Nanobody substitutions against a Corynebacterium beta-helix domain

The target is a double-stranded beta-helix domain from Corynebacterium, possibly one part of a larger protein. The binder is a 115-residue nanobody.

Target sequence: MTERSTAQHTFIPDLTSPKDVEGGRAVPQVKVEANVDGARVVRIAFQPGDVFADHKAPKPILVMGQLGRIEFTVWPGSEAEGTPEIVELTPGTAIHVPAHQLHALRSLGDAPAAATLILLTGE

Starting nanobody: EVQLVESGGGLVQTGDSLRLSCAASGSISIYSDWAWFRQAPGKQRELVARVYNNGETEYADFAKVRFTISRDTAKQTVYLQMSSLRPEDTAVYYCAVIGIFHDYWGQGTQVTVSS

The two are predicted to dock like this:
């Protein structure tokens, strides 16, 4: 396609729905929803008991609660050493994590949960 | 570093079946999607099939009856079973891994379907 577009917006219609399919036990659904203007937008959807295991992002991230309750754990460095900080993500809350800093997410309680992870690629 | 290596391409006849494989060297996150794309001469690259990290699959309309994507997580390998091949399926087929933070692409494997 060689056509020119004047529209530069991207609508992301659903960041709050719970995990859409059964899926493997303890594995959240992870879907890249958009790559726009130096941001990679990722929906992470949990059923009760799902764990998003320890991760390090190559760029800073902003993680926002969207549904339910999520335990967000962040370690001071790139390894599971030292005292982690633990916060609860719920709708209306967010946490910023620098590049390469180890983090993990776990759903809390008996209800579904969801978070939006925005990777700040900084084009 | 992760590298994706496709195999199984080649020259086949209309009506034949063919199985493509793509193996990753290096560790792939269990949260990644695996996909096949294709690009015919003079056309844009297009999705053929995707398997999401939770096992859910997505197919392009042209593929949903004749092609099947599957994954062997222990071998870090994705497959595309292609049946009832047609000349219109002639293209370079690319393996892709869509990770949380990074996309990986193979170099592609040629599939040519003669009439």
């Amino acid at each position: 396609m060689t056509e020119r577009s004047t529209a530069q917006h991207t609508f992301i219609p659903d960041l709050t729905s719970p995990k859409d399919v059964e899926g493997g036990r303890a594995v959240p659904q992870v879907k890249v929803e958009a790559n726009v203007d130096g941001a990679r937008v990722v929906r992470i959807a949990f059923q009760p008991g799902d764990v998003f295991a320890d991760h390090k992002a190559p760029k800073p991230i902003l993680v926002m609660g969207q549904l339910g309750r999520i335990e967000f754990t962040v370690w001071p460095g790139s390894e599971a050493e030292g005292t982690p900080e633990i916060v609860e993500l719920t709708p209306g809350t967010a946490i910023h994590v620098p590049a390469h800093q180890l983090h993990a997410l776990r759903s809390l309680g008996d209800a579904p949960a969801a978070a939006t992870l925005i990777l700040l690629t900084g084009e | 570093e992760v590298q994706l290596v496709e195999s199984g391409g080649g020259l086949v006849q209309t009506g034949d079946s063919l199985r493509l494989s793509c193996a990753a060297s290096g560790s792939i996150s269990i949260y990644s999607d695996w996909a096949w794309f294709r690009q015919a001469p003079g056309k844009q690259r297009e999705l053929v099939a995707r398997v999401y990290n939770n096992g859910e699959t997505e197919y392009a309309d042209f593929a949903k009856v004749r092609f099947t994507i599957s994954r062997d997580t222990a071998k870090q390998t994705v497959y595309l079973q292609m049946s009832s091949l047609r000349p219109e399926d002639t293209a370079v087929y690319y393996c892709a891994v869509i990770g949380i933070f990074h996309d990986y692409w193979g170099q592609g494997t040629q599939v040519t379907v003669s009439s």

The site combines strand residues of the target, including Gln29, Val30, Val32, Arg40, Val42, Leu117 and Leu119, with loop residues such as Lys19, Asp20, Val27, Pro28 and the stretch from Val51 to Pro58. Numbering is sequential along each chain and follows no antibody scheme.

Computation, not experiment, supplies every structure and every effect on binding reported here. Each mutant is made from the best nanobody so far, the running best, and compared with it.

1. Problem: Can His102Gly with Asp103Asn be regarded as beneficial for engaging the target? Solution: No, the pair is predicted to be detrimental. In the starting nanobody's CDR3, His102 grazes target Arg40 and Asp103 forms a salt bridge with it. Neutral asparagine cannot supply that charge pairing, which may explain the decline, but the mutant's placement is too uncertain to show new contacts.

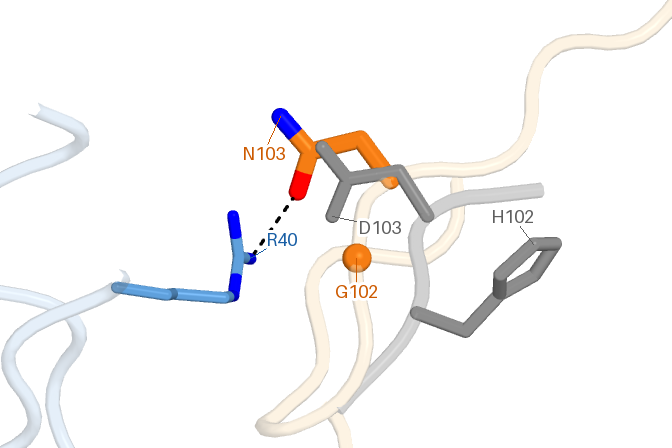
His102Gly and Asp103Asn near target Arg40, with old side chains in gray, new ones in orange and target residues in blue. These views use one predicted model apiece and draw its polar contacts as dashes; only those that persist from model to model count as bonds in the text.

2. Problem: Determine whether the Ile28Val, Asp33Ser mutant retains, exceeds or falls short of the binding of the running best. Solution: It is predicted to exceed it, and becomes the running best. In CDR1, position 28 makes no steady contact either way, and Ser33 gives up the marginal touch of Asp33 on target Val30. Binder Asn54 gains a hydrogen bond to target Gln29, but the contacts offer no clear explanation.

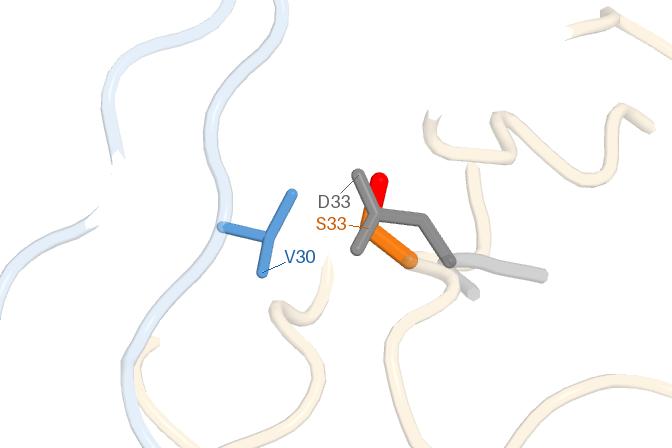
Asp33Ser beside target Val30.

3. Problem: What is the expected binding outcome of Tyr52Asp with Phe101Lys? Solution: Probably diminished binding. In CDR2, Tyr52 rests against target Lys31, whereas Asp52 packs and hydrogen-bonds with target Gln29. In CDR3, Phe101 lies against target His55, Ala57, Pro58, Leu117 and Leu119, of which Lys101 keeps only Pro58. A charged side chain seems ill suited to this largely nonpolar patch, though this mutant alone cannot separate the substitutions.

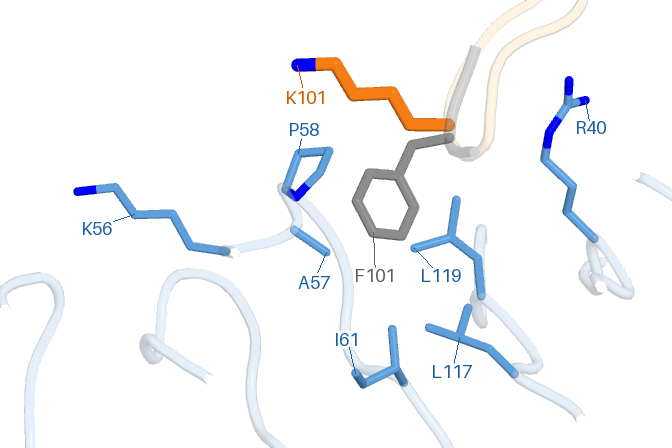
Phe101Lys among target Ala57, Pro58, Leu117 and Leu119.

4. Problem: Characterise the binding outcome of His102Gly alone. Solution: Predicted binding is about unchanged, and the running best stays. Histidine and glycine both merely brush target Arg40, so this CDR3 side chain appears to contribute little. Binder Asn54 loses its hydrogen bond to target Gln29, and binder Ile100 gains contact with target Val30, with no evident net effect.

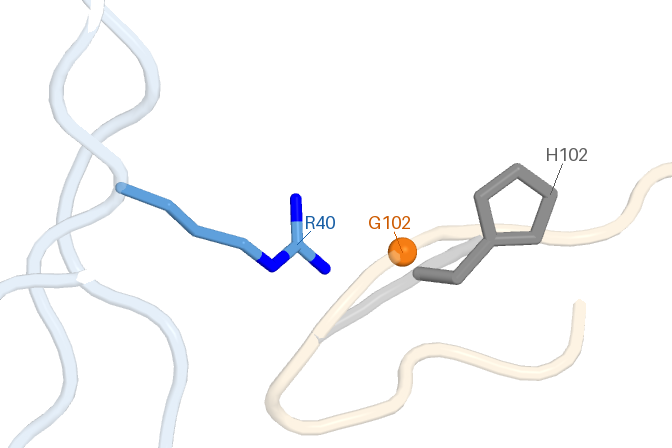
His102Gly next to target Arg40.

5. Problem: Can Asp103Ile be regarded as beneficial for engaging the target? Solution: No, it is predicted to be strongly detrimental. Isoleucine offers neither a charge nor a hydrogen-bonding side chain to replace the salt bridge from CDR3 to target Arg40. The mutant cannot be placed reliably on the target, so the lost bridge is a likely cause, though the new contacts are unknown.

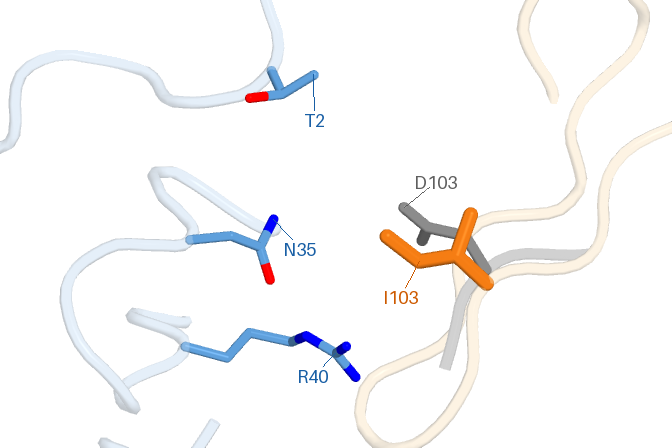
Asp103Ile with target Asn35 and Arg40.

6. Problem: Determine whether the Asn54Gly mutant retains, exceeds or falls short of the binding of the running best. Solution: It is predicted to retain it, and is not adopted. Asn54 in CDR2 packs against target Gln29 and hydrogen-bonds to it, while glycine only skims target Val21 and Glu22. That bond therefore seems dispensable, perhaps because water can satisfy the same polar groups.

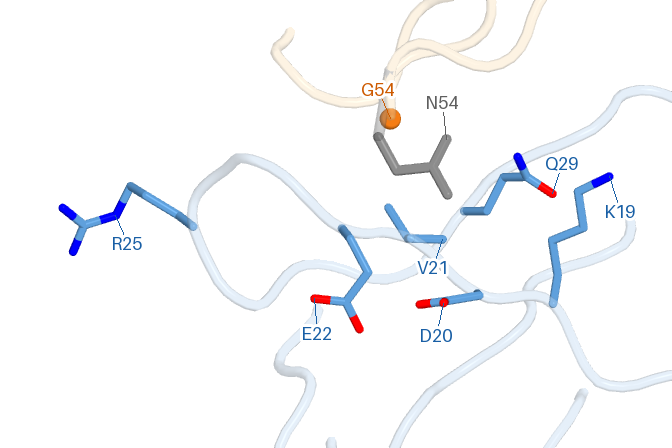
Asn54Gly near target Val21, Glu22 and Gln29.

7. Problem: What is the expected binding outcome of Phe101Ile? Solution: Probably unchanged binding, so phenylalanine stays. Isoleucine keeps contact with target Pro58 and Leu119 but lets go of His55, Ala57 and Leu117, while binder Ile100 picks up target Val30. This patch apparently accepts a smaller nonpolar side chain from CDR3 and does not require an aromatic ring.

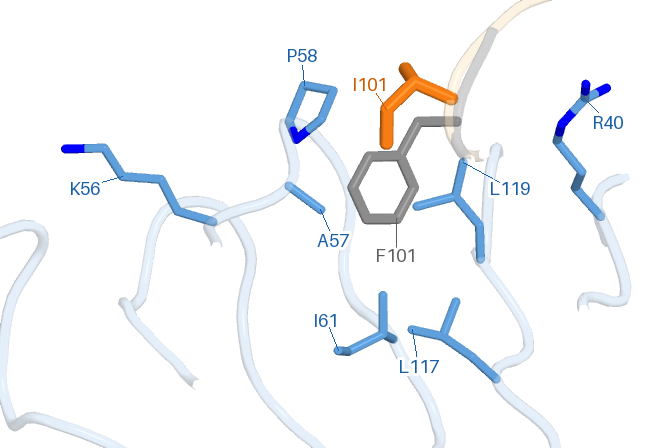
Phe101Ile among target Ala57, Pro58, Leu117 and Leu119.

8. Problem: Characterise the binding outcome of Tyr52Arg. Solution: Predicted binding is impaired. Arginine lies against target Lys31 as tyrosine does, but brings a positive charge from CDR2 close to the lysine's own. Repulsion is the likely cost. Binder Asn54 also loses its bond to target Gln29, although mutants 4 and 6 tolerate that loss.

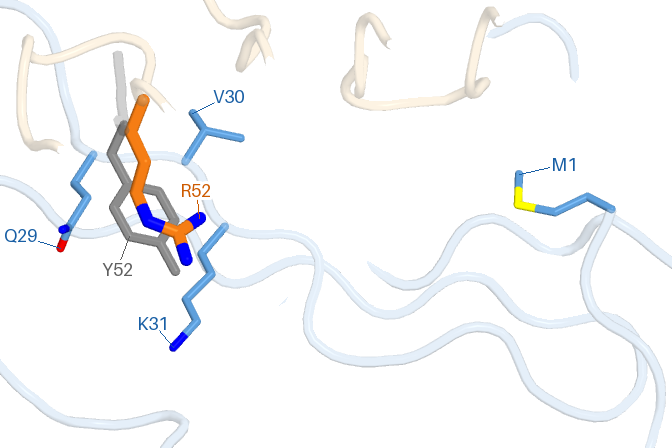
Tyr52Arg beside target Gln29 and Lys31.

9. Problem: Can His102Gly with Asp103Asn be regarded as beneficial now that the binder carries Val28 and Ser33? Solution: No, the pair is again predicted to be detrimental. Gly102 grazes target Arg40 as histidine does, and Asn103 makes a hydrogen bond to Arg40 in place of the salt bridge. Since His102Gly alone is neutral, the loss points to Asp103Asn, suggesting that a hydrogen bond only partly replaces the negative charge.

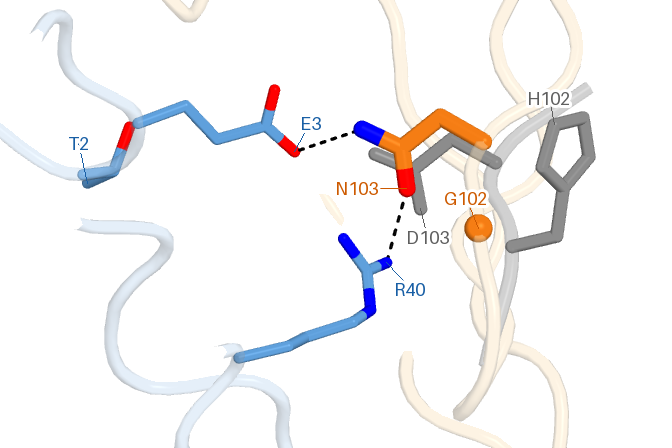
His102Gly and Asp103Asn with target Thr2, Glu3 and Arg40.

10. Problem: Determine whether the Glu56Lys mutant retains, exceeds or falls short of the binding of the running best. Solution: It is predicted to retain it, and Glu56 stays. This CDR2 glutamate sits near the like charge of target Asp20 and hydrogen-bonds to target Gln29. Lysine packs against Asp20 and forms a salt bridge with it, but binder residues 54 and 56 both lose their bonds to Gln29. The gain and losses may cancel.

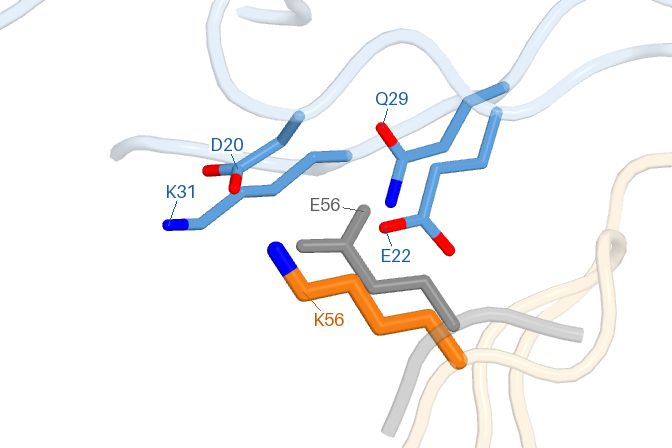
Glu56Lys near target Asp20 and Gln29.

11. Problem: What is the expected binding outcome of Tyr31Asn with Asn54His? Solution: Probably diminished binding. Tyr31 in CDR1 packs against target Val27, Pro28, Val30 and Phe52 and hydrogen-bonds to the backbone of target Ala53. The shorter asparagine keeps only Val30 and Phe52. In CDR2, His54 touches target Lys19, Val21 and Gln29 but lacks the old hydrogen bond. Losing the tyrosine is the likelier cause, as position 54 tolerates glycine, but neither substitution is isolated.

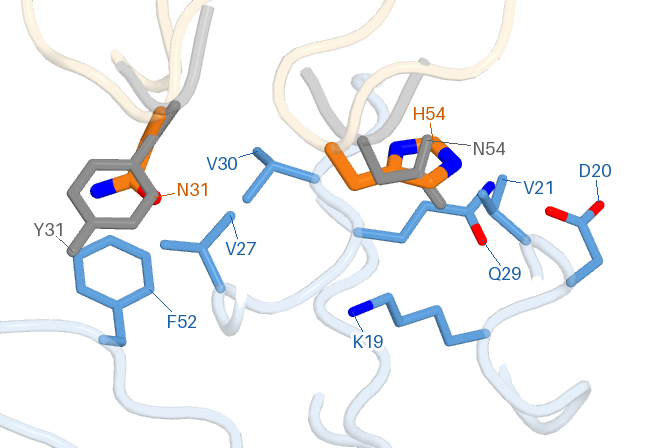
Tyr31Asn and Asn54His with target Lys19, Val27, Gln29, Val30 and Phe52.

12. Problem: Characterise the binding outcome of Tyr52Asp alone. Solution: Predicted binding is improved, and this mutant becomes the running best. Aspartate trades tyrosine's contact with target Lys31 for packing and a hydrogen bond with target Gln29, while binder Asn54 loses its own bond there. A negative charge may also suit the neighbourhood of Lys31, where arginine fares poorly, though no salt bridge appears. This result implicates Phe101Lys in the decline of mutant 3.

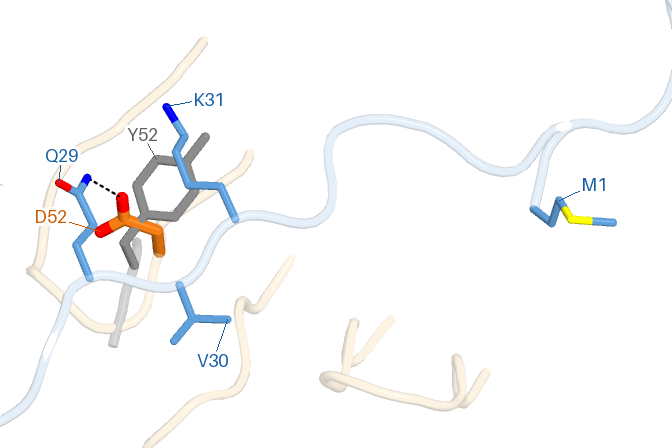
Tyr52Asp beside target Gln29 and Lys31.

13. Problem: Can Ile30Thr with Tyr31Phe be regarded as beneficial for engaging the target? Solution: No, the pair is predicted to be detrimental. In CDR1, the smaller, polar Thr30 loses isoleucine's contact with target Val27. Phe31 preserves the ring's packing against target Val27, Pro28, Val30 and Phe52, but has no hydroxyl to bond with the backbone of target Ala53. Either loss could be responsible.

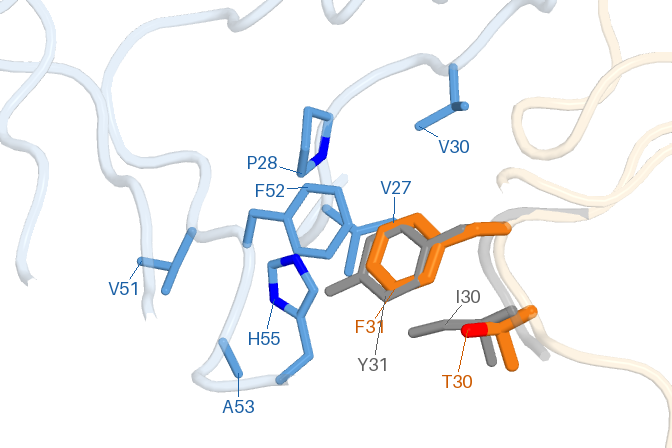
Ile30Thr and Tyr31Phe with target Val27, Pro28, Val30, Phe52 and Ala53.

14. Problem: Determine whether the Tyr31Ile, Glu56His mutant retains, exceeds or falls short of the binding of the running best. Solution: It is predicted to fall far short. Ile31 holds none of the tyrosine's contacts steadily, although binder Ile30 now reaches target Phe52. In CDR2, His56 still touches target Asp20 and removes the like-charge pairing, but drops the bond to target Gln29. The lost CDR1 contacts plausibly dominate, though histidine may contribute.

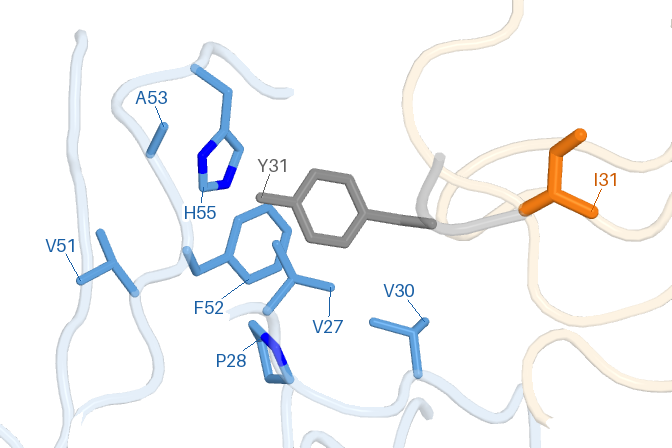
Tyr31Ile with target Val27, Pro28, Val30, Phe52 and Ala53.

15. Problem: What is the expected binding outcome of Tyr31Trp with Ile98Leu? Solution: Probably greatly diminished binding. Tryptophan keeps the tyrosine's packing and adds contact and a hydrogen bond with target His55, but loses the bond to the backbone of target Ala53. In CDR3, Ile98 packs against target Val32, whereas leucine only brushes target Val32 and Arg40. Precise fit may matter more than bulk, but the contacts do not readily explain so large a drop or assign it to one substitution.

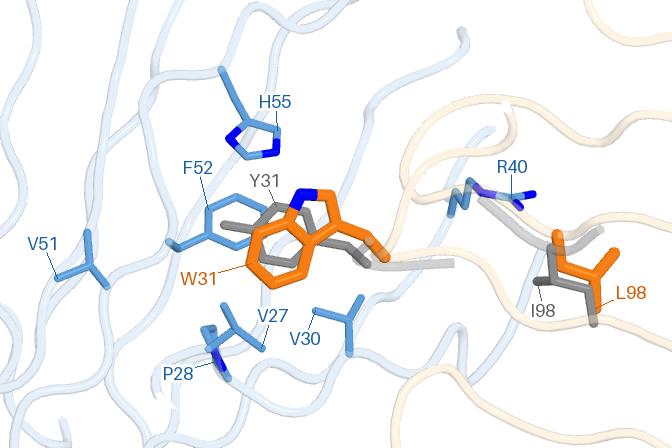
Tyr31Trp and Ile98Leu with target Val30, Arg40, Phe52 and His55.

16. Problem: Characterise the binding outcome of Asn54Ile with Ile100Leu. Solution: Predicted binding is improved, and the pair enters the running best. In CDR2, Ile54 keeps asparagine's packing against target Lys19 and Gln29 but gives up a bond to the backbone of target Val21. In CDR3, Leu100 preserves both the backbone hydrogen bond to target Arg40 and the packing against target Val42 and Phe52. Binder Asn53 gains contact with target Val30. A closer nonpolar fit is possible, but neither substitution can be credited alone.

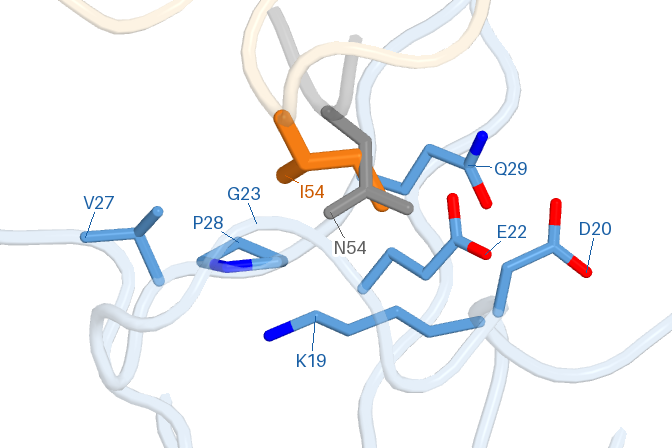
Asn54Ile near target Lys19 and Gln29.

17. Problem: Can Asn53Arg be regarded as beneficial for engaging the target? Solution: No, it is predicted to be strongly detrimental. Asn53 in CDR2 hydrogen-bonds to the backbone of target Pro28 and Val30 and packs against Val30. Arginine exchanges all of this for contact with target Val27, and binder Phe101 loses touch with target His55. A short amide seems to match these backbone groups in a way the long, charged side chain cannot.

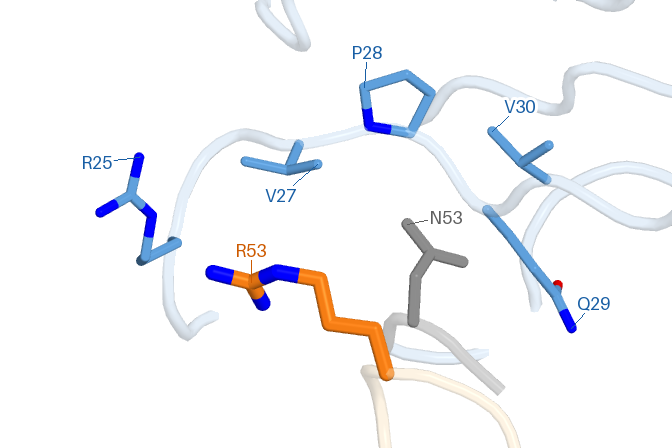
Asn53Arg with target Val27, Pro28 and Val30.

18. Problem: Determine whether the Gly99Ser, Asp103Arg mutant retains, exceeds or falls short of the binding of the running best. Solution: It is predicted to fall far short. CDR3 loses two links to target Arg40, the backbone hydrogen bond from Gly99 and the salt bridge from Asp103. The nanobody shifts, leaving Ser99 grazing target Ala53 and Asp54, Arg103 without a steady partner, and binder Ile98 off target Val32. Charge reversal is a likely cause, and serine may also crowd the loop.

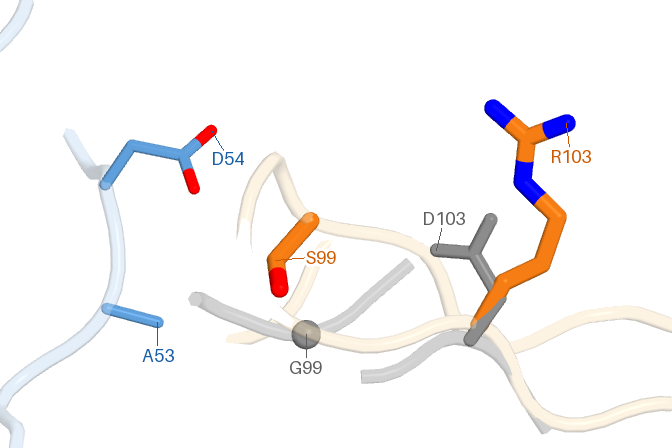
Gly99Ser and Asp103Arg with target Ala53 and Asp54, the old binder laid onto the new pose.

The overall best is mutant 16, carrying Ile28Val, Asp33Ser, Tyr52Asp, Asn54Ile and Ile100Leu. It is predicted to bind far better than the start, with a confidently modelled interface.

Final nanobody: EVQLVESGGGLVQTGDSLRLSCAASGSVSIYSSWAWFRQAPGKQRELVARVDNIGETEYADFAKVRFTISRDTAKQTVYLQMSSLRPEDTAVYYCAVIGLFHDYWGQGTQVTVSS

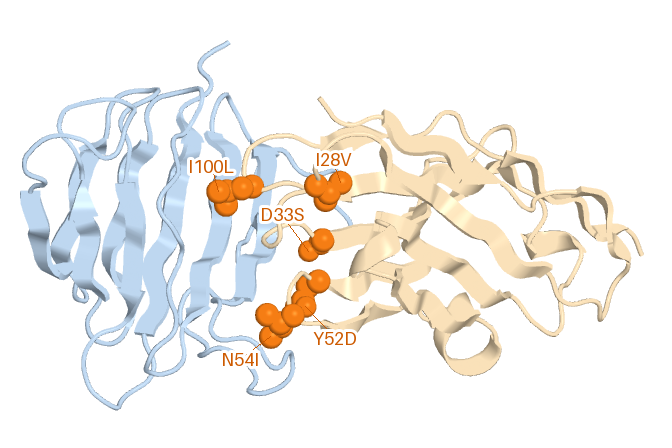
The whole final complex, with the target pale blue, the binder pale orange and side chains that differ from the start as orange spheres.

The predictions favor a binder that holds target Arg40 with aspartate at 103 and backbone hydrogen bonds from Gly99 and Leu100, and that meets the backbone of target Pro28 and Val30 with asparagine at 53. They favor tyrosine at 31, its ring against target Pro28, Val30 and Phe52 and its hydroxyl on the backbone of Ala53. Every mutant replacing it fares worse, although each carries a second substitution.

Nonpolar side chains suit the rest of CDR3: isoleucine at 98 against target Val32, leucine or isoleucine at 100 against target Val42 and Phe52, and phenylalanine or isoleucine at 101 against target Pro58 and Leu119. Aspartate is preferred at 52, facing target Gln29, while binder positions 54, 56 and 102 appear more forgiving. The predictions disfavor arginine at 52 or 53, lysine at 101, and loss of the negative charge at 103.